# Substitutions in a minibinder against an archaeal 4Fe-4S Mo/W bis-MGD-type domain protein

The target is an archaeal 4Fe-4S Mo/W bis-MGD-type domain-containing protein, or possibly one domain of it.

Target sequence: MKREKREITCIICPIGCRARVTMENGEITEIDNIECQRGEEHTRKEIEAPMRDFFTTVRVRGAGIPVLPARATQPIPKGRLMECALELAKIVLDTPIKAGDAIIKNILDLGVDIIATRSLDHIGGELKANNQK

Starting binder sequence: QPKWIKFTIKDEDGKPIKVYINPKKGEAFQENGVVEVLVYKEDDTAYMIIKRKYISDENIEKLKKEGVEVIFLN

Co-folded model of the target and the binder:
């Protein structure tokens, strides 16, 4: 039997309860120090299905820097962050790119898009590729 | 096997951001990141570009030991 204890601050209301969660064998057995039903639901969700903002870099061609920053439009499951990063690692974008451009729509069927967070103009890449013209 | 190194930086408000870097592939991502961190590989060297204020000396040293060169934005 594996028993764990965690604290999670509830942000649902101004009180800011600090929930104490007891788990046995990966299952929640007790939630203490929380006063409302919405706070209890938030605490369970954070334990059972943690969601995280996701930022990454994507390779680019034709810019002064070979990568561009990107983010998920909504939080994604914490257990899927690595898979998303590996999926994006397969992509090379061509400049120009504008902030807000979709890089991948509905990544891994999660209902979430990955978008560029910075614009990158095309520079320098033509000199490299077309030196003979 | 791929090796992901993990470390924590802080944003403007002191909120922790967990950063994951694969130096061999030049890949990276952030959990709860709002700070611009760019990672890439060029000529068998991994580079990380970040503003100096977001990264501690301890993290710079850890990255050097793992083969990552840190470059500072303006």
């Amino acid at each position: 039997m594996k028993r764990e204890k965690r604290e999670i601050t509830c942000i649902i209301c101004p009180i800011g309860c600090r929930a104490r969660v007891t788990m046995e064998n990966g299952e929640i057995t007790e939630i203490d120090n929380i006063e409302c039903q919405r706070g209890e639901e938030h605490t369970r969700k954070e334990i059972e299905a943690p969601m995280r903002d996701f930022f990454t870099t994507v390779r680019v061609r034709g810019a002064g820097i070979p990568v561009l920053p990107a983010r998920a439009t909504q939080p994604i499951p914490k257990g899927r962050l690595m898979e998303c990063a590996l999926e994006l690692a397969k992509i090379v974008l061509d400049t120009p790119i504008k902030a807000g451009d979709a890089i991948i729509k509905n990544i891994l069927d999660l209902g979430v898009d990955i978008i560029a967070t910075r614009s990158l103009d095309h520079i320098g890449g033509e000199l490299k590729a077309n030196n003979q013209k | 096997q791929p090796k992901w190194i993990k470390f924590t930086i802080k944003d403007e408000d002191g909120k922790p951001i967990k950063v994951y870097i694969n130096p061999k592939k030049g890949e990276a991502f952030q959990e709860n990141g709002v700070v611009e961190v760019l990672v890439y590989k060029e000529d068998d060297t991994a580079y990380m570009i970040i503003k100096r204020k977001y990264i501690s000396d301890e993290n710079i040293e850890k990255l050097k030991k793992e083969g990552v060169e840190v470059i500072f934005l303006n």

All structures here are modeled, and every effect on binding is a prediction rather than a measurement.

## Glu27Lys + Phe29Asp + Gly33Asn + Leu38Gly

Binder Phe29 sits among target Phe54, Thr56, Leu81, Met82 and Ala85, and binder Leu38 covers target Thr57, Val67 and Pro69. Binder Glu27 meets target Ala89, while Gly33 grazes target Phe55.

Predicted affinity decreases sharply. No reliable complex emerges, plausibly because two hydrophobic anchors disappear and a charge faces a nonpolar patch.

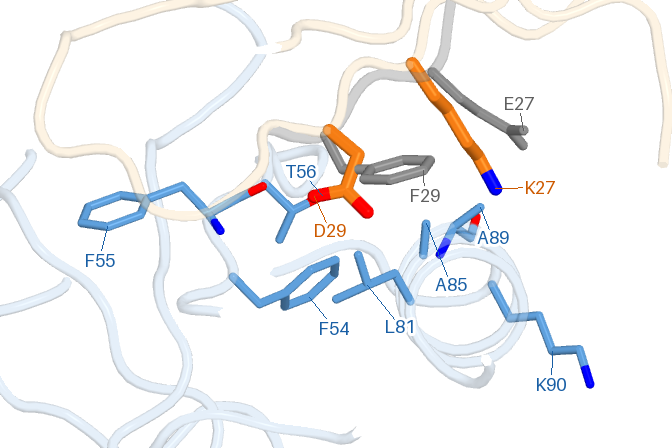
Phe29Asp + Glu27Lys overlaid on the parent pose near target Phe54, Leu81 and Ala89, with old side chains gray, new ones orange and target residues blue. Throughout, dashed lines are the polar contacts of just the one model drawn; only those that persist from model to model count as bonds in the text.

## Val34Ile + Glu36Lys + Leu38Arg

In the binder, Val34 brushes target Phe55, Glu36 forms a salt bridge with target Arg118, and Leu38 contacts target Val67 and Pro69.

The mutant is predicted to be deleterious. Its placement is uncertain, but target Arg118 may repel the new positive charges.

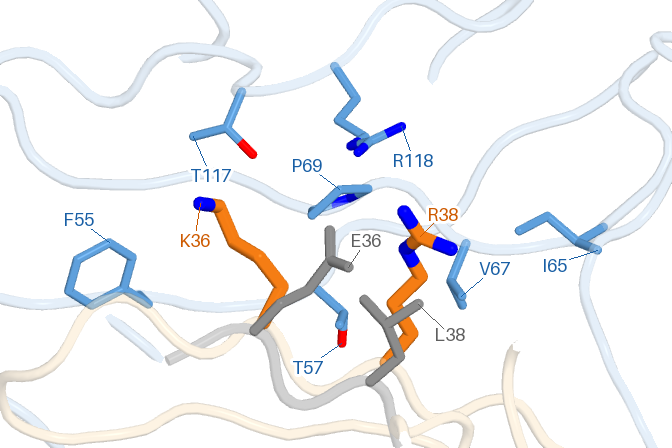
Leu38Arg + Glu36Lys near target Val67, Pro69 and Arg118.

## Ala28Tyr + Val34Glu + Val37Ile

The backbone of binder Ala28, in strand 3, hydrogen-bonds to target Thr56. Binder loop residues Val34 and Val37 lightly touch target Phe55 and Thr57, respectively.

Computed binding goes up, and this becomes the parent sequence. Tyr28 keeps the bond and lies against target Thr56 and Thr57, although binder Phe29 loses its Thr56 contact. Glu34 rests on target Phe55, and Ile37 remains peripheral. The added packing may outweigh repulsion between Glu34 and target Asp53.

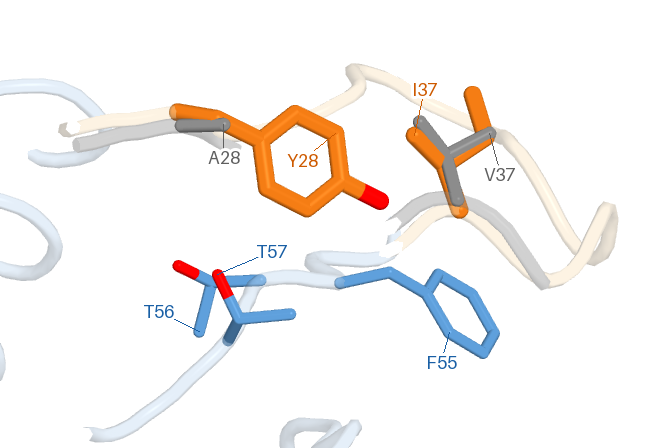
Ala28Tyr + Val37Ile beside target Phe55, Thr56 and Thr57.

## Lys24Glu + Lys25Leu

In a binder loop, Lys24 has no lasting target contact and Lys25 just reaches target Arg59.

The pair is computed to be unfavorable. The binder shifts, with Leu25 only grazing target Leu86 and Glu24 finding no partner. These contacts leave the loss unexplained.

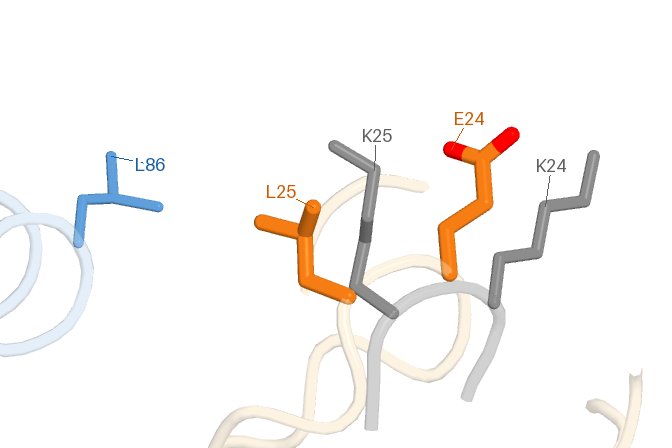
Lys25Leu + Lys24Glu with target Leu86.

## Lys25Leu + Glu27Gly

Binder Lys25 skims target Arg59, and Glu27 lies against Ala89 in a target helix.

Predicted affinity increases greatly, and both substitutions join the parent sequence. Leu25 now settles against target Leu86, as does binder Trp4. Binder Tyr20 gains target Met82 and binder Glu42 forms a salt bridge with target Arg59, while binder Leu38 leaves target Pro69. Removing the Glu27 side chain may let the helix approach, giving Leu25 the contact it lacks in the preceding mutant.

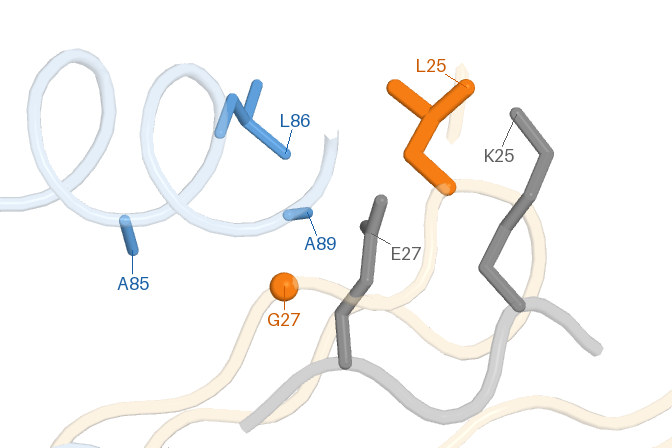
Glu27Gly + Lys25Leu near target Ala85, Leu86 and Ala89.

## Gln30Met + Glu31Met + Glu36Tyr

Binder Gln30 pairs backbone to backbone with target Phe55. Binder Glu31 and Glu36 form salt bridges with target Arg52 and Arg118, respectively.

This combination is predicted to be severely damaging. No dependable pose results, perhaps because both arginines lose their acidic partners.

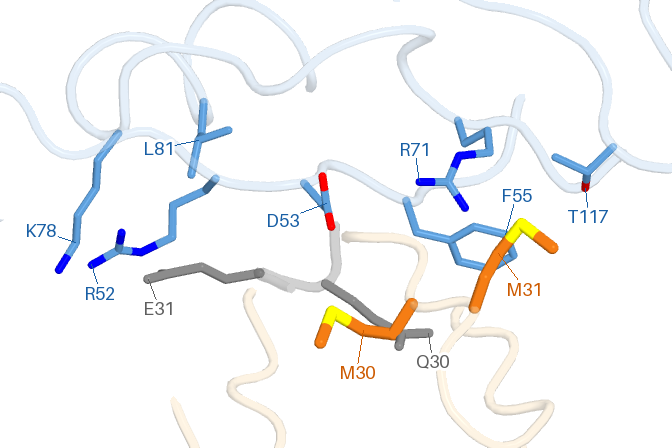
Glu31Met + Gln30Met overlaid on the parent pose near target Arg52, Phe55 and Leu81.

## Lys10Tyr + Tyr28Ala + Glu42Lys + Ile71Lys

Binder Tyr28 covers target Thr56 and Thr57, and Glu42 pairs with target Arg59. Binder Lys10 and Ile71 lack stable target contacts.

Computed binding goes down steeply. Ala28 gains backbone bonding to target Thr57, but the ring packing and salt bridge vanish, and binder Leu25 slides from target Leu86 to Ala89. These losses probably outweigh the new bonding.

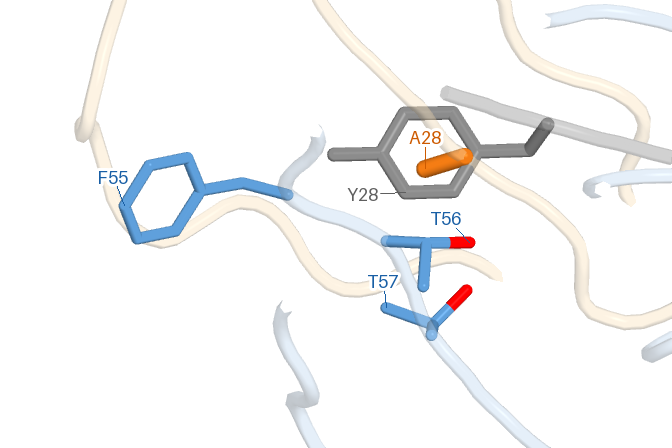
Tyr28Ala beside target Phe55, Thr56 and Thr57.

## Gly26Ser + Gly27Tyr + Val35Trp + Val39Ile

Binder Gly26 and Gly27 skim the target helix around Ala89. The binder's Val39 backbone bonds to target Thr57, while Val35 has no regular partner.

The mutant is computed to be highly unfavorable and cannot be placed reliably. Tyr27 may be too bulky for the space beside the helix.

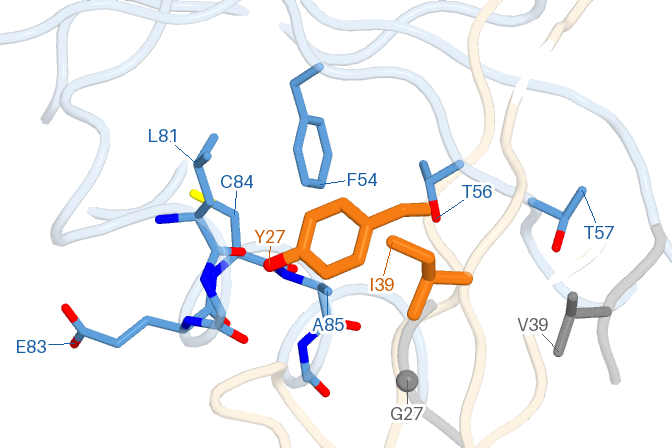
Gly27Tyr + Val39Ile overlaid on the parent pose near target Thr57, Met82 and Ala85.

## Gln30Ala + Glu31Asp + Tyr40Phe + Lys41Trp

Binder Gln30 and Lys41 bond through their backbones to target Phe55 and Arg59, respectively. Binder Glu31 pairs with target Arg52, and Tyr40 lies on target Pro66 and Val67.

Predicted affinity decreases markedly, and the binding mode is unresolved. The shorter Asp31 or the missing tyrosine hydroxyl could contribute, but neither is tested alone.

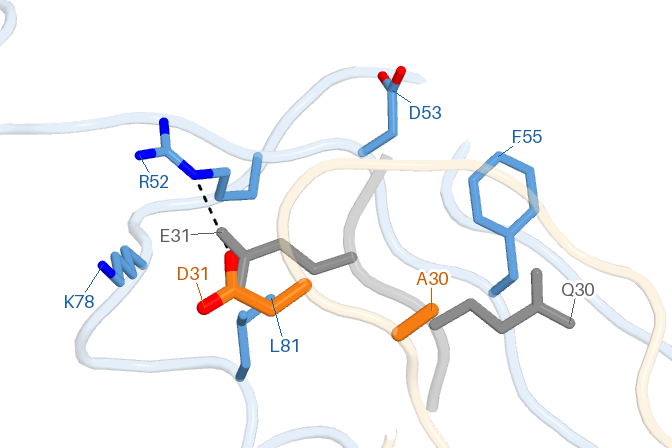
Glu31Asp + Gln30Ala near target Arg52, Asp53 and Phe55.

## Gln30Tyr + Tyr40Leu

Binder Gln30 pairs with the target Phe55 backbone, while Tyr40, in strand 4, covers target Pro66 and Val67.

Together the substitutions are predicted to be strongly deleterious. No convincing complex forms. Leucine may poorly replace the flat ring, or Tyr30 may crowd the paired strands.

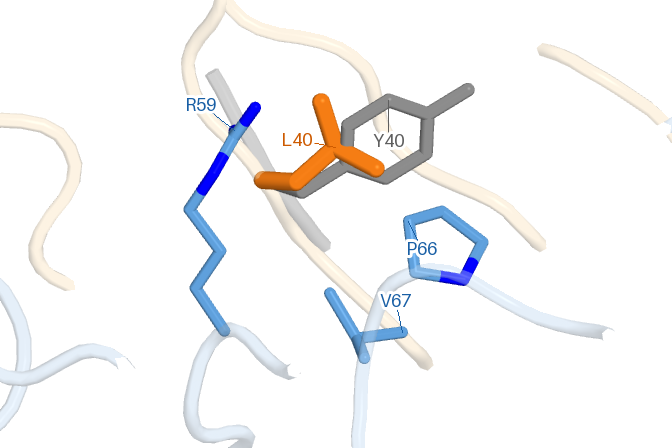
Tyr40Leu near target Arg59, Pro66 and Val67.

## Phe29Leu + Glu31Ala

Binder Phe29 nestles among target Phe54, Leu81, Met82 and Ala85, and Glu31 contacts target Arg52 and Leu81.

Computed binding goes down substantially. Leu29 keeps the same neighbors, but Ala31 forfeits the salt bridge and most packing, and binder Asn32 loses its backbone pairing with target Asp53. This end of strand 3 probably loosens.

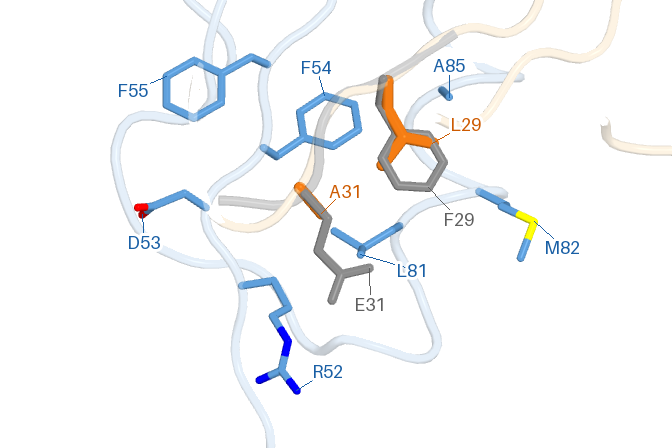
Phe29Leu + Glu31Ala near target Arg52, Phe54 and Leu81.

## Leu25Tyr + Glu31Leu

Binder Leu25 touches target Leu86, and Glu31 spans target Arg52 and Leu81.

The change is computed to be very unfavorable. Tyr25 and Leu31 retain the leucine contacts, but the salt bridge goes, and binder Asn32 again loses its bond to target Asp53. The repetition suggests that position 31 needs a polar side chain.

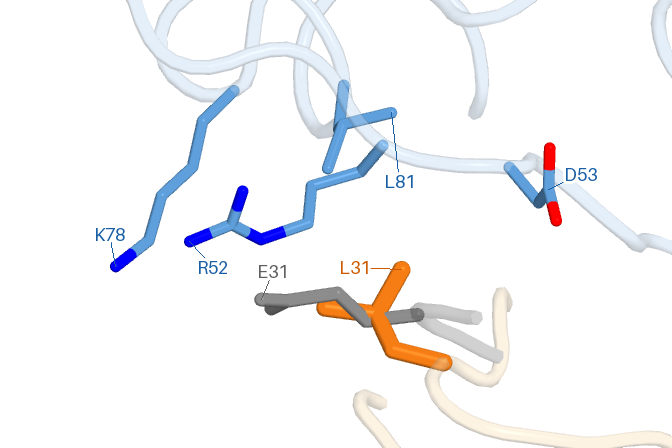
Glu31Leu near target Arg52, Asp53 and Leu81.

## Tyr20Val + Tyr28His + Tyr40Phe + Lys41Asp

On the binder, Tyr20 meets target Met82, Tyr28 meets target Thr56 and Thr57, and Tyr40 meets target Pro66 and Val67. The Lys41 backbone bonds to target Arg59.

This mutant is predicted to be highly damaging, with no trustworthy pose. Reduced aromatic packing is one possible cause.

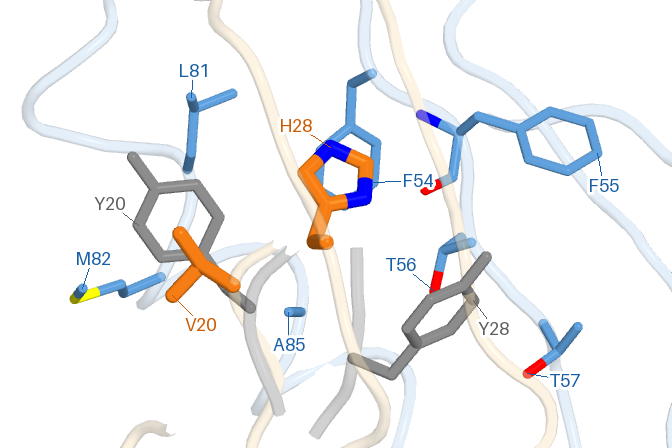
Tyr28His + Tyr20Val overlaid on the parent pose near target Thr56, Thr57 and Met82.

## Tyr28Asn + Glu31His + Leu38Phe + Val39Phe

Binder Tyr28 lies on target Thr56 and Thr57, and Glu31 pairs with target Arg52. In binder strand 4, Leu38 touches target Val67 and the Val39 backbone bonds to target Thr57.

Predicted affinity increases, making this the parent sequence. Asn28 adds hydrogen bonds to the side chain and backbone of target Thr57. His31 rests against target Arg52 and Asp53, and the backbones of binder Asn32 and Gly33 bond to that aspartate, replacing the earlier pairing. Phe38 and Phe39 keep their predecessors' contacts. The new polar network may compensate for the lost salt bridge, though no substitution is isolated.

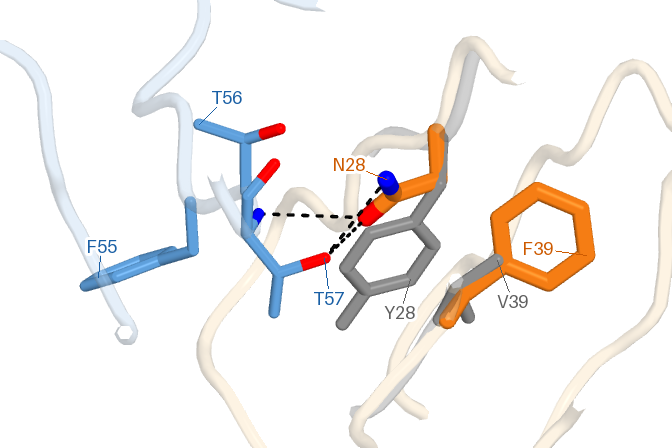
Tyr28Asn + Val39Phe beside target Phe55, Thr56 and Thr57.

## Gly26Pro + Phe29Leu + Gln30Arg + Tyr40Gln

In binder strand 3, Gly26 grazes target Ala89, Phe29 sits between target Phe54 and the helix, and Gln30 pairs with target Phe55. Binder Tyr40 contacts target Arg59, Pro66 and Val67.

Computed binding goes down sharply, and the placement is doubtful. Proline may distort the strand just as two aromatic anchors are removed.

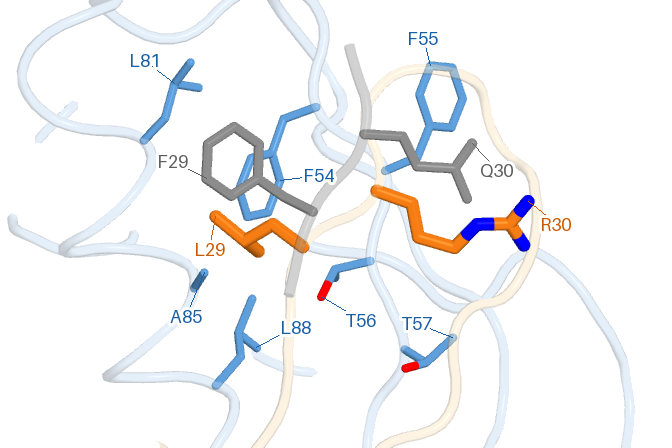
Phe29Leu + Gln30Arg overlaid on the parent pose near target Phe54, Phe55 and Leu81.

## Leu25Val + Glu36Tyr

From the binder's loops, Leu25 reaches target Leu86 and Glu36 forms a salt bridge with target Arg118.

The pair is predicted to be strongly deleterious and yields no reliable complex. Valine may be too short, and tyrosine cannot supply the negative charge.

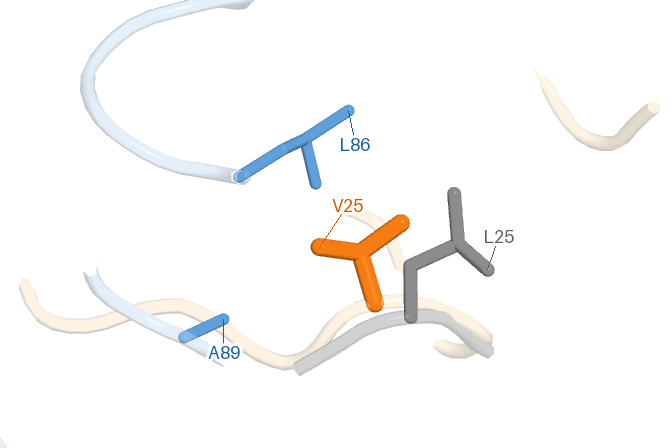
Leu25Val overlaid on the parent pose near target Leu86 and Ala89.

## Trp4Tyr + Gln30Trp + Phe39Val + Tyr40Asp

Binder Trp4 covers target Met82 and Leu86, and Tyr40 covers target Arg59, Pro66 and Val67. The binder's Gln30 and Phe39 backbones bond to target Phe55 and Thr57, respectively.

Predicted affinity decreases greatly, with no settled pose. Earlier parent sequences accommodate Val39, so the other substitutions are likelier causes, including Asp40 facing nonpolar residues.

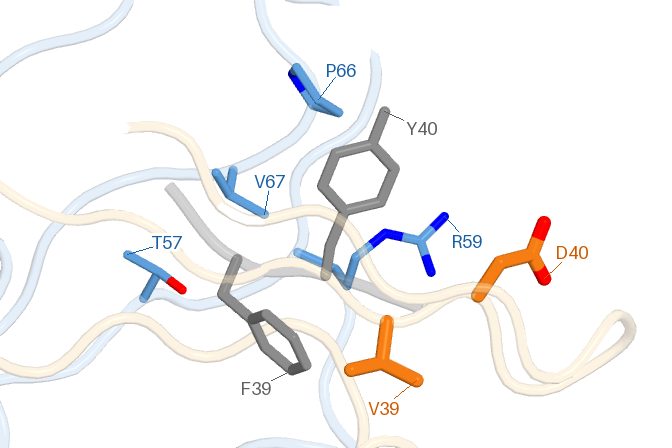
Tyr40Asp + Phe39Val near target Thr57, Arg59, Pro66 and Val67.

## Final design and target preferences

The best design carries Lys25Leu + Glu27Gly + Ala28Asn + Glu31His + Val34Glu + Val37Ile + Leu38Phe + Val39Phe. Its predicted binding is far better than that of the starting binder, and its interface is modeled with confidence.

Final sequence: QPKWIKFTIKDEDGKPIKVYINPKLGGNFQHNGEVEIFFYKEDDTAYMIIKRKYISDENIEKLKKEGVEVIFLN

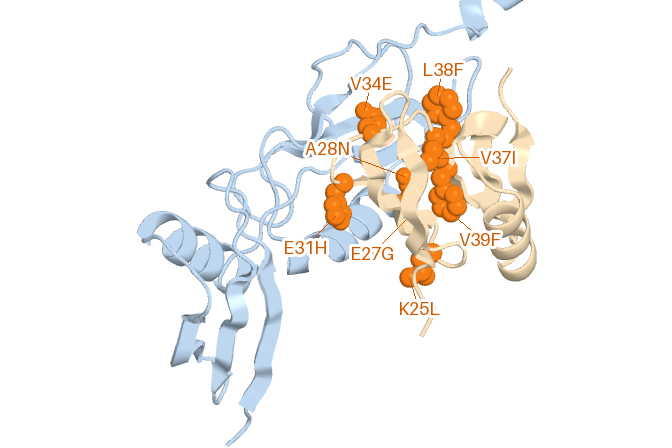
The final complex, with the target pale blue, the binder pale orange and side chains that differ from the start as orange spheres.

The predictions favor a binder whose strands 3 and 4, with the intervening loop, hydrogen-bond along target Asp53 to Arg59. On one side, hydrophobic binder residues Trp4, Tyr20, Leu25 and Phe29 cover the target helix around Met82 and Leu86, with glycine at binder position 27 apparently making room. On the other, binder Phe38 and Tyr40 cover target Val67.

Polar positions in the binder are best served by Asn28 facing target Thr57, histidine or glutamate at 31 facing target Arg52, and Glu36 facing target Arg118.

The predictions disfavor mutants with bulk at binder position 27, a nonpolar residue at 31, glycine or arginine at 38, or replacements of Phe29, Gln30, Glu36 or Tyr40. Because every mutant combines substitutions, each positional preference remains an inference.